# Shaping a minibinder around a loop tyrosine

A tyrosine in a loop is the landmark of this site on the target, PTS sugar transporter subunit IIB from Spiroplasma. Its ring offers a flat surface for packing, and its hydroxyl can both donate and accept hydrogen bonds.

Target sequence: MIKILLTCSAGMSTLRLKANMKEYIKELNLDYEVKALGAIEAKASFAKGEKWDVVLLGPQVSYMKNDFTNIIGNAALNVIPAAVYAMVQGKETLELAMSLLEIKKGDCQKSGIN

Starting minibinder, 72 residues: SVFEAVKEFLKEMKEMRREMKKAVKELIEEGREAGLSEEEIERLGFEQLDNFEEVSKHKLKELIEKIEELLN

Folding the sequences together gives this model.
């Protein structure tokens, strides 16, 4: 199970983006989970020991990228492009997460099987 | 000490403000390059400011809690 954290401000775009990502996950039959948390809750989730494989920051919280870099450990991290977020492009957002996982683990692993 | 906690808080807020200014400029540039309307860019910018305000209030709360701990 791959766990993706969307860290965005509260809003309708975030909910629609999560739903669109989940639709694409189901279409591809991936063992992925997507959860959306505000920035404060996202940082608290790491303090509680929650494990995330990818953290995607909405453009609204991009100014906090360095803060997240310091707390996420081995999780992959990037900012969702503003247009992808604004147009609620779930496919593109999921593909960003997938590419980050590949790059982060590419030196040691070809692909995660099981 | 209380003084050191306040100094660290102010340092963090200054850095956060600097990163916010950078993020606003990047949002405008990236949004225009991607073909977002000026209204969409403006909305995202206000969402950045709203988030900045919420995080700032949270960091202030953390400082107050730390001061209370030091005075206990």
């Amino acid at each position: 199970m791959i766990k993706i954290l969307l860290t965005c401000s509260a809003g309708m775009s975030t909910l629609r983006l999560k739903a669109n990502m989940k639709e694409y996950i189901k279409e591809l039959n991936l063992d992925y989970e997507v959860k959306a948390l505000g920035a404060i809750e996202a940082k608290a989730s790491f303090a509680k020991g929650e494990k995330w494989d990818v953290v995607l920051l909405g453009p609204q919280v991009s100014y906090m990228k360095n803060d997240f870099t310091n707390i996420i450990g081995n999780a992959a991290l990037n900012v969702i492009p503003a247009a992808v977020y604004a147009m609620v492009q779930g496919k593109e957002t999921l593909e960003l997460a997938m590419s980050l996982l590949e790059i982060k683990k590419g030196d040691c692993q070809k692909s995660g099987i099981n | 000490s209380v003084f050191e906690a306040v100094k660290e808080f102010l340092k963090e807020m200054k850095e956060m403000r600097r990163e916010m200014k950078k993020a606003v400029k990047e949002l405008i540039e990236e949004g225009r390059e991607a073909g977002l309307s000026e209204e969409e860019i403006e909305r995202l910018g206000f969402e950045q400011l709203d988030n900045f305000e919420e995080v700032s209030k949270h960091k202030l709360k953390e400082l107050i809690e730390k001061i209370e701990e030091l005075l206990n």

In the starting model, binder helices 1 and 2 both met this tyrosine, target Tyr63, while the loop between them rested on target Ala82, Ala83 and Ala86. All structures and binding effects described here were computed rather than measured. Each design mutated the current lead, meaning the best binder so far, and was compared with it.

## 1. p.Gln48Met

Gln48, in binder helix 2, lay against target Gln60 and hydrogen-bonded to target Ser62 and the Pro59 backbone. The mutant was predicted to bind more tightly and became the current lead. Methionine gave up those bonds but kept the Gln60 contact and reached Tyr63, suggesting that flexible nonpolar packing was worth more here.

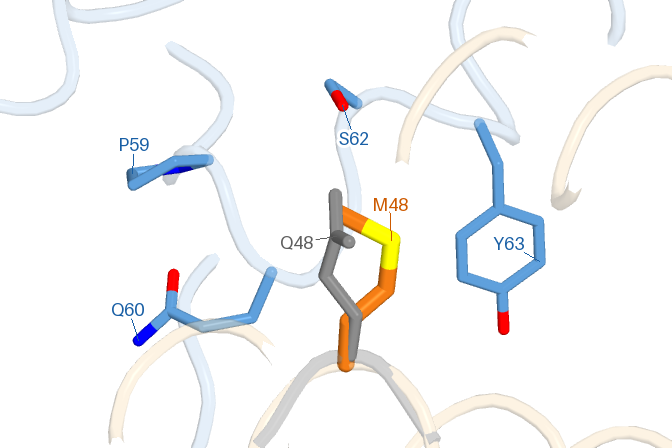
Binder p.Gln48Met, with the old side chain gray, the new one orange, and target Pro59, Gln60, Ser62 and Tyr63 blue. The close-ups each come from a single predicted structure, whose polar contacts are dashed; the text counts only contacts that most of the models share.

## 2. p.Glu30Ile

Binder Glu30, in helix 1, touched target Pro81 and Ala82 and hydrogen-bonded to the Ala82 backbone. Isoleucine was predicted to destabilize the complex greatly and was dropped. It made no lasting target contact, and its inability to accept that hydrogen bond probably cost the binder an anchor.

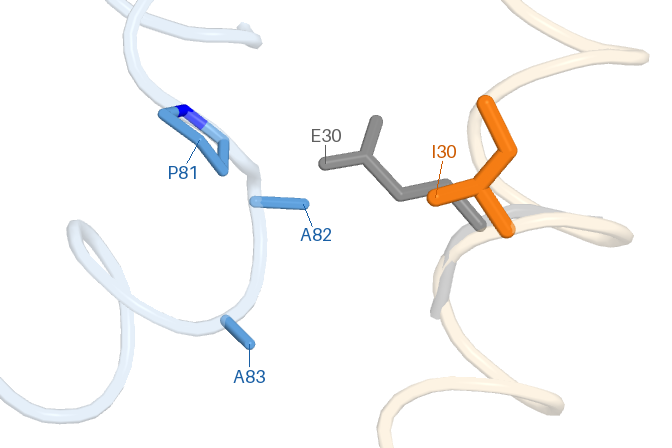
Binder p.Glu30Ile beside target Pro81, Ala82 and Ala83.

## 3. p.Glu47Tyr + p.His58Phe

In binder helix 2, Glu47 hydrogen-bonded to target Gln60 and His58 leaned on target Ile40. Predicted binding was far weaker, so the current lead stood. Both new rings kept the old packing partners, but the Gln60 hydrogen bond disappeared, as did binder Glu30's packing against target Ala82. Either mutation could have been responsible.

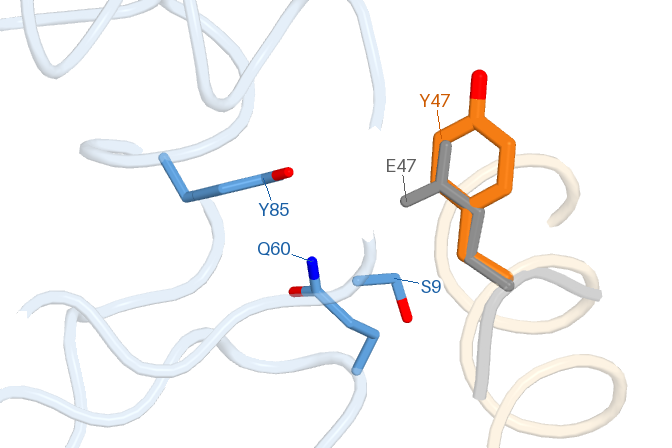
Binder p.Glu47Tyr with target Ser9, Gln60 and Tyr85.

## 4. p.Asn51Ser + p.Lys59Arg

Also in helix 2, binder Asn51 touched target Val61 and hydrogen-bonded to Tyr63, while binder Lys59 sat near another positive charge, target Lys43. The pair was predicted to stabilize the complex and was carried forward. Ser51 kept both backbone and side-chain bonds to Tyr63 and also packed against it. Arg59, still near Lys43, formed a salt bridge with target Asp67. A snugger fit, the charge pairing or both may have helped.

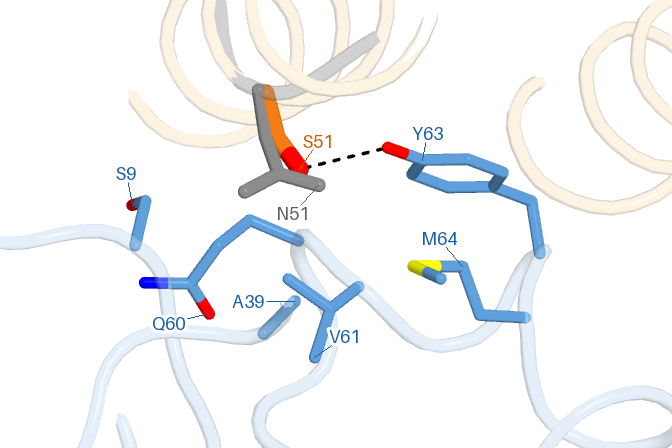
Binder p.Asn51Ser among target residues including Val61, Tyr63 and Met64.

## 5. p.Glu19Arg + p.Glu47Lys + p.Phe52Glu

Binder Glu19 (helix 1) and Phe52 (helix 2) flanked target Tyr63, and binder Glu47 touched target Gln60. This design was predicted to bind more weakly and was set aside. Lys47 and Glu52 kept their predecessors' contacts. Arg19 reached target Asn66 and paired with Asp67, while binder Arg59 lost its own bridge, so the arginines may have competed for one carboxylate.

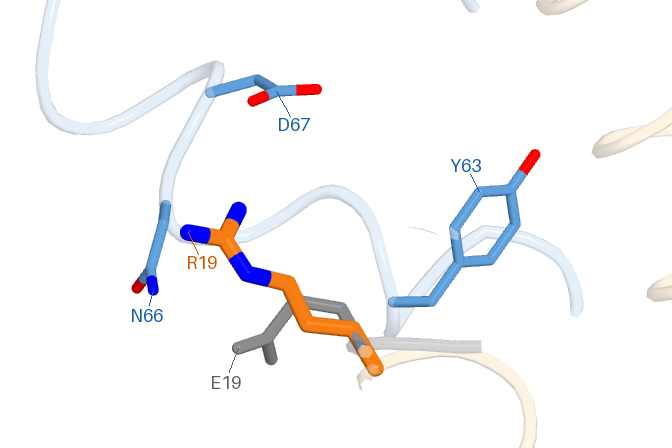
Binder p.Glu19Arg near target Tyr63, Asn66 and Asp67.

## 6. p.Glu19Asp + p.Lys21Glu

Binder Glu19 rested on target Tyr63, whereas Lys21, in the same helix, had no steady target partner. Predicted binding was essentially unchanged, and neither mutation was kept. The shorter Asp19 only grazed target Tyr63 and Asn66, and Glu21 stayed off the interface, hinting that packing from position 19 mattered little.

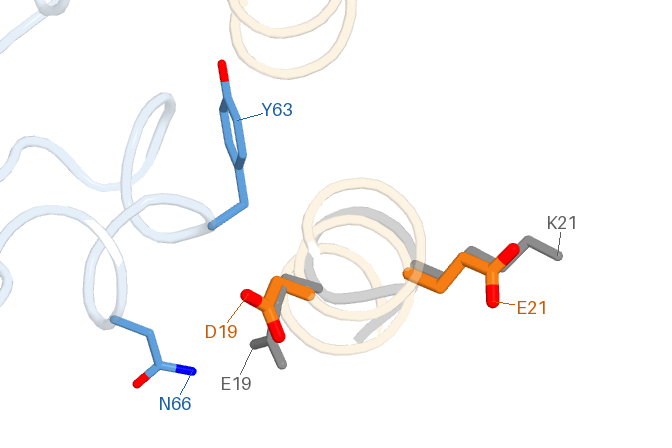
Binder p.Glu19Asp + p.Lys21Glu with target Tyr63 and Asn66.

## 7. p.Glu19Gln + p.Glu47Asp

These binder glutamates contacted target Tyr63 and Gln60, respectively. The modelled complex was about as stable as before, leaving the current lead in place. Both contacts survived, so the site apparently tolerated a neutral residue at 19 together with a shorter acid at 47.

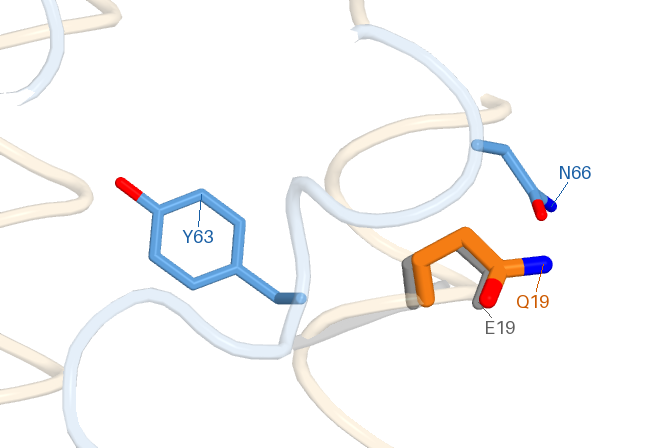
Binder p.Glu19Gln beside target Tyr63 and Asn66.

## 8. p.Glu19Arg + p.Leu36Glu + p.Glu47Ala

The same glutamates changed along with binder Leu36, the loop residue covering target Ala82, Ala83 and Ala86. The combination was predicted to bind far more weakly and was discarded. No reliable pose emerged from which to read contacts. Placing a charge on the nonpolar alanine patch was a plausible cause, though it was not tested alone.

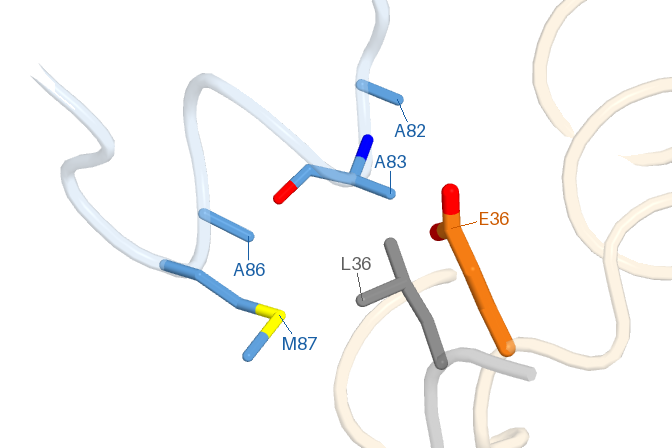
Binder p.Leu36Glu with target Ala82, Ala83, Ala86 and Met87.

## 9. p.Glu8Asp + p.Val24His + p.Phe52Tyr

Glu8 and Val24, in binder helix 1, had no persistent target contacts; binder Phe52 packed against target Tyr63 and hydrogen-bonded to it through its own backbone. Tighter binding was predicted, making this the current lead. Tyr52 repeated the phenylalanine's interactions, and Asp8 and His24 added none, so the contacts did not explain the gain.

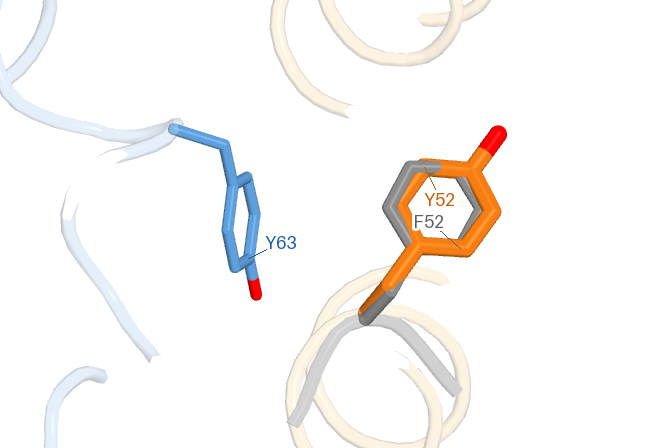
Binder p.Phe52Tyr next to target Tyr63.

## 10. p.Glu42Asp

Glu42, in binder helix 2, lay outside the interface. Shortening it made no appreciable difference to predicted binding, and the mutation was not retained. Asp42 likewise found no target partner, which probably accounted for the neutral result.

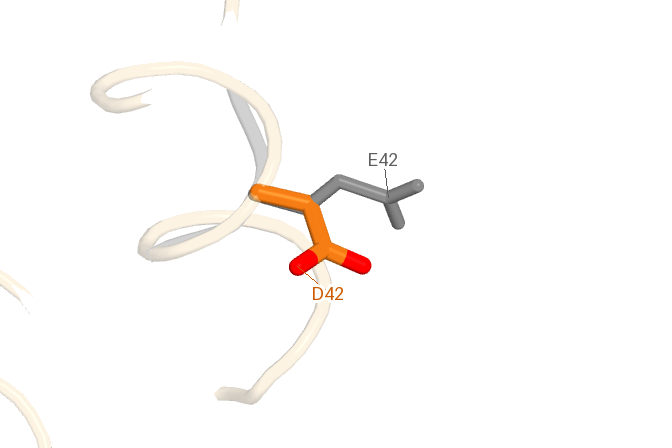
Binder p.Glu42Asp, with no target residue close enough to draw.

## 11. p.Glu19Asp + p.Glu40Thr + p.Gly45Thr

Binder Glu19 touched target Tyr63, while Glu40 and Gly45 in helix 2 made no steady target contact. Together the mutations were predicted to stabilize the complex, and all joined the current lead. Asp19 brushed target Tyr63 and Asn66, Thr40 just reached target Ala86, Thr45 gained no partner, and binder Glu30 lost contact with target Pro81. These changes offered no clear explanation, although replacing a flexible glycine may have steadied the helix.

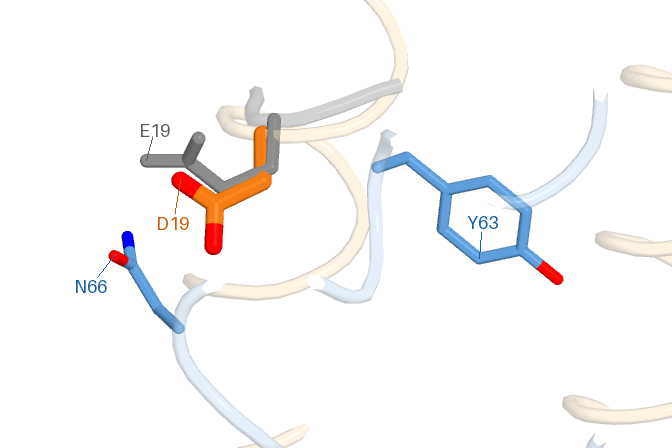
Binder p.Glu19Asp near target Tyr63 and Asn66.

## 12. p.Asp19Ile + p.Glu30Tyr + p.His58Ala

On the binder, Asp19 skimmed target Tyr63 and Asn66, Glu30 held the target Ala82 backbone, and His58 met target Ile40. Much weaker predicted binding ruled this design out. It could not be placed with confidence. Losing Glu30 was a likely contributor, given design 2, but the other mutations may have shared the blame.

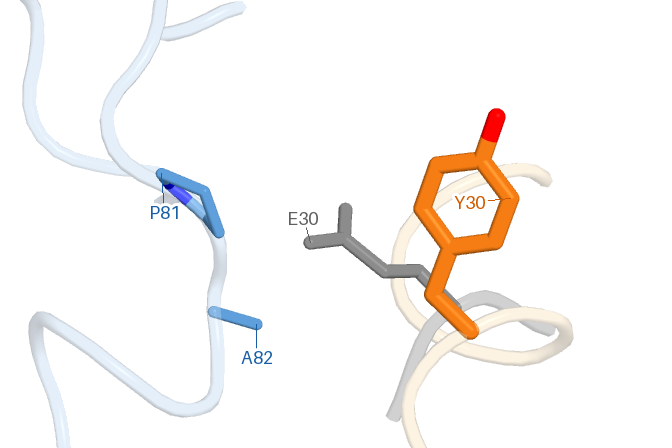
Binder p.Glu30Tyr, laid onto the earlier design's pose, with target Pro81 and Ala82.

## 13. p.Asp19Glu + p.Tyr52Phe

These mutations restored the starting residues at two binder positions by target Tyr63, which Asp19 grazed and Tyr52 packed against. The design was predicted to bind about equally well, so the current lead stayed. Glu19 regained its packing and Phe52 kept the existing contacts. This suggested that the gains in designs 9 and 11 owed more to their other mutations.

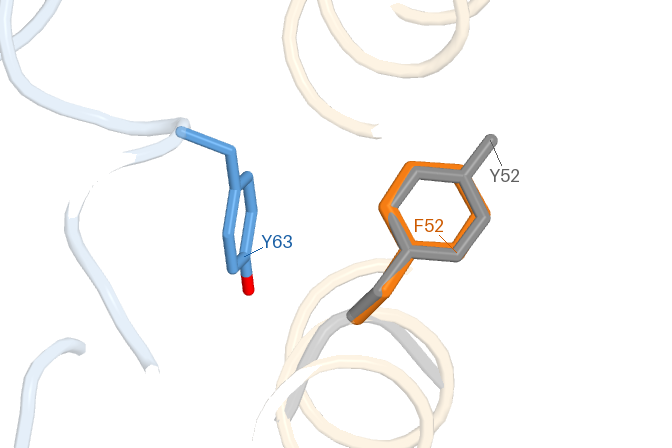
Binder p.Tyr52Phe beside target Tyr63.

## 14. p.Met20Trp + p.Leu36Tyr + p.Met48Thr

Binder Met20 (helix 1) and Met48 both contacted target Tyr63, Met48 also met target Gln60, and Leu36 covered the alanine patch. The mutations were predicted to destabilize the complex severely and were rejected. Yet the packing partners remained, Tyr36 added hydrogen bonds to the target Ala82 and Ala83 backbones, and binder Asp19 settled against Tyr63. The contacts did not explain the loss; bulky rings or a short threonine may have fitted poorly.

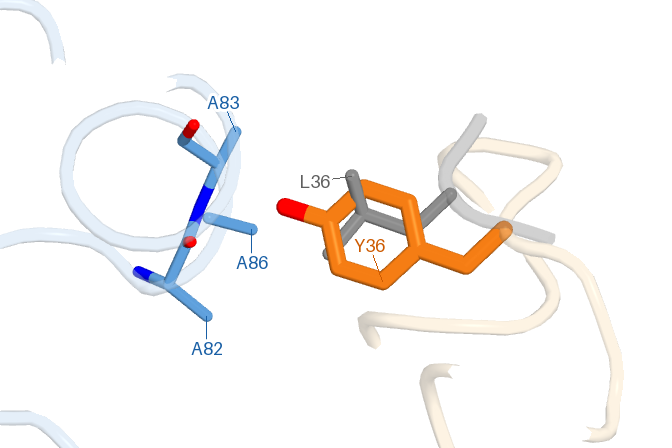
Binder p.Leu36Tyr with target Ala82, Ala83 and Ala86.

## 15. p.Tyr52Val

Binder Tyr52 engaged target Tyr63 through packing and a backbone hydrogen bond. Valine left predicted binding about level and was not adopted. It preserved both interactions, implying that an aromatic ring was dispensable here.

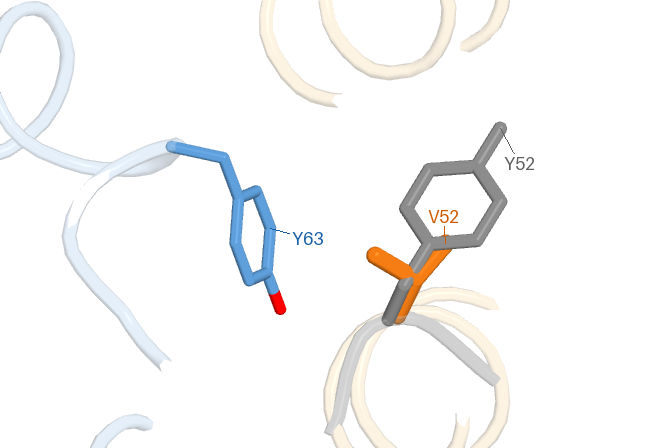
Binder p.Tyr52Val next to target Tyr63.

## 16. p.Ala23Arg + p.Met48Ile

Binder Ala23, in helix 1, sat against target Tyr63, and binder Met48 spanned target Gln60 and Tyr63. The current lead survived, since this pair was predicted to bind more weakly. Ile48 kept both partners, Arg23 touched Tyr63 and hydrogen-bonded to target Ser62, and binder Asp19 gained packing with Tyr63. However, binder Leu36 lost target Ala86, so the large arginine or branched isoleucine may have shifted the binder.

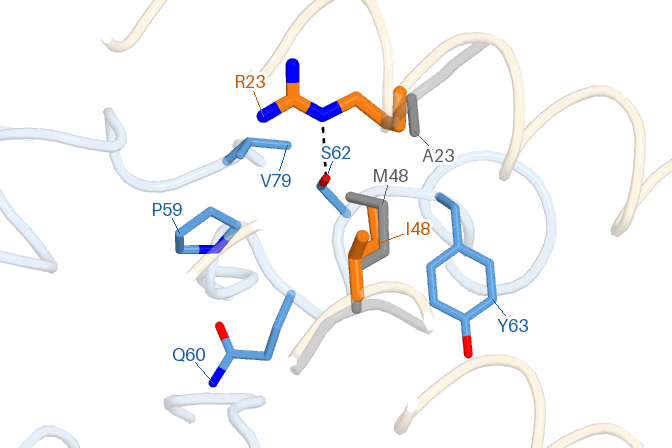
Binder p.Ala23Arg + p.Met48Ile among target Pro59, Gln60, Ser62, Tyr63 and Val79.

## 17. p.Val6Ile + p.Glu54Arg + p.Arg59Lys

Binder Val6 (helix 1) was off the interface, Glu54 (helix 2) lay on target Ile40, and Arg59 paired with target Asp67. Predicted stability hardly moved, and the mutations were left behind. Ile6 gained no contact, Arg54 only skimmed Ile40, and binder Glu12 came near the like-charged Asp67. Lys59 kept the salt bridge, suggesting that either positive residue could serve.

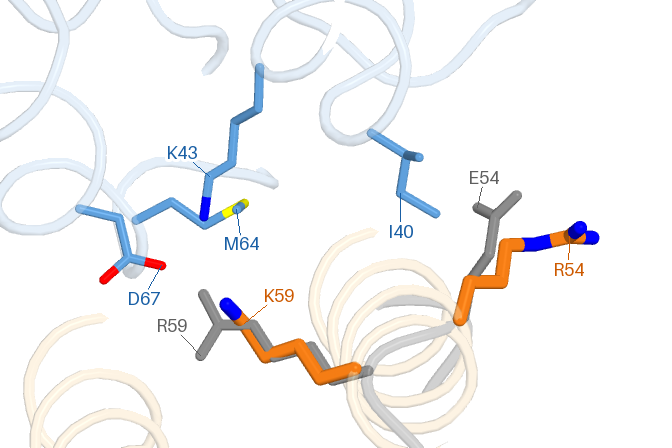
Binder p.Glu54Arg + p.Arg59Lys with target Ile40, Lys43, Met64 and Asp67.

## 18. p.Met20Arg + p.Glu30Gln + p.Ser51Arg

Binder Met20 and Ser51 pressed against target Tyr63, Ser51 also hydrogen-bonding to it, while binder Glu30 bonded to the target Ala82 backbone. This design was predicted to bind far more weakly and was not kept. Its pose was too uncertain to assign contacts. Two long, charged side chains may have crowded Tyr63, and neutralizing Glu30 may have loosened its hold.

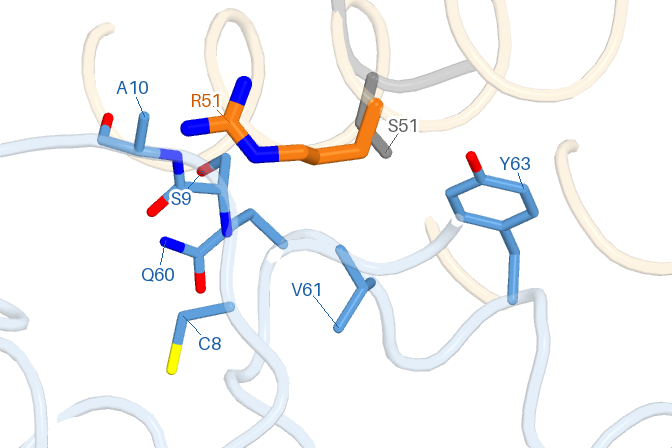
Binder p.Ser51Arg, laid onto the earlier design's pose, with target residues including Ser9, Gln60, Val61 and Tyr63.

## What the predictions favor

Design 11 was the best overall and was predicted to bind far more tightly than the start. It carried p.Glu8Asp + p.Glu19Asp + p.Val24His + p.Glu40Thr + p.Gly45Thr + p.Gln48Met + p.Asn51Ser + p.Phe52Tyr + p.Lys59Arg.

Final sequence: SVFEAVKDFLKEMKEMRRDMKKAHKELIEEGREAGLSEETIERLTFEMLDSYEEVSKHRLKELIEKIEELLN

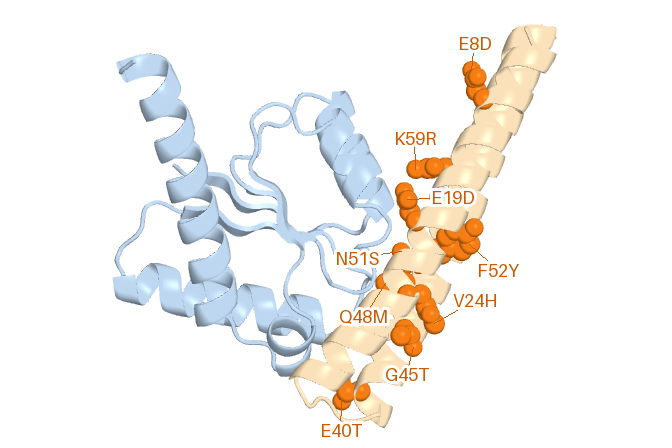
The final complex, with the target pale blue, the binder pale orange and side chains that differ from the start as orange spheres.

The predictions favor surrounding target Tyr63 with nonpolar binder side chains (Met16, Met20, Ala23 and Met48), with hydrogen bonds from a small polar residue at 51 and the backbone at 52. At the target's alanine patch, they favor a hydrogen-bond acceptor, Glu30, and an aliphatic cover, Leu36. Of these choices, only Met48 and Glu30 are backed by single mutations.

Along binder helix 2, the favored model puts nonpolar Leu44 and Val55 on target Tyr85 and Met64, an acid at 47 by target Gln60, Glu54 and His58 on target Ile40, and a positive residue at 59 by target Asp67. Binder positions 19 and 52 appear forgiving, accepting Glu, Asp or Gln and Phe, Tyr or Val, respectively.

The clearest thing to avoid is losing Glu30's hydrogen bond. Combined mutations also argue, less directly, against bulky or charged replacements at binder positions 20, 23, 36 and 51, and against assuming that an extra hydrogen bond means tighter predicted binding.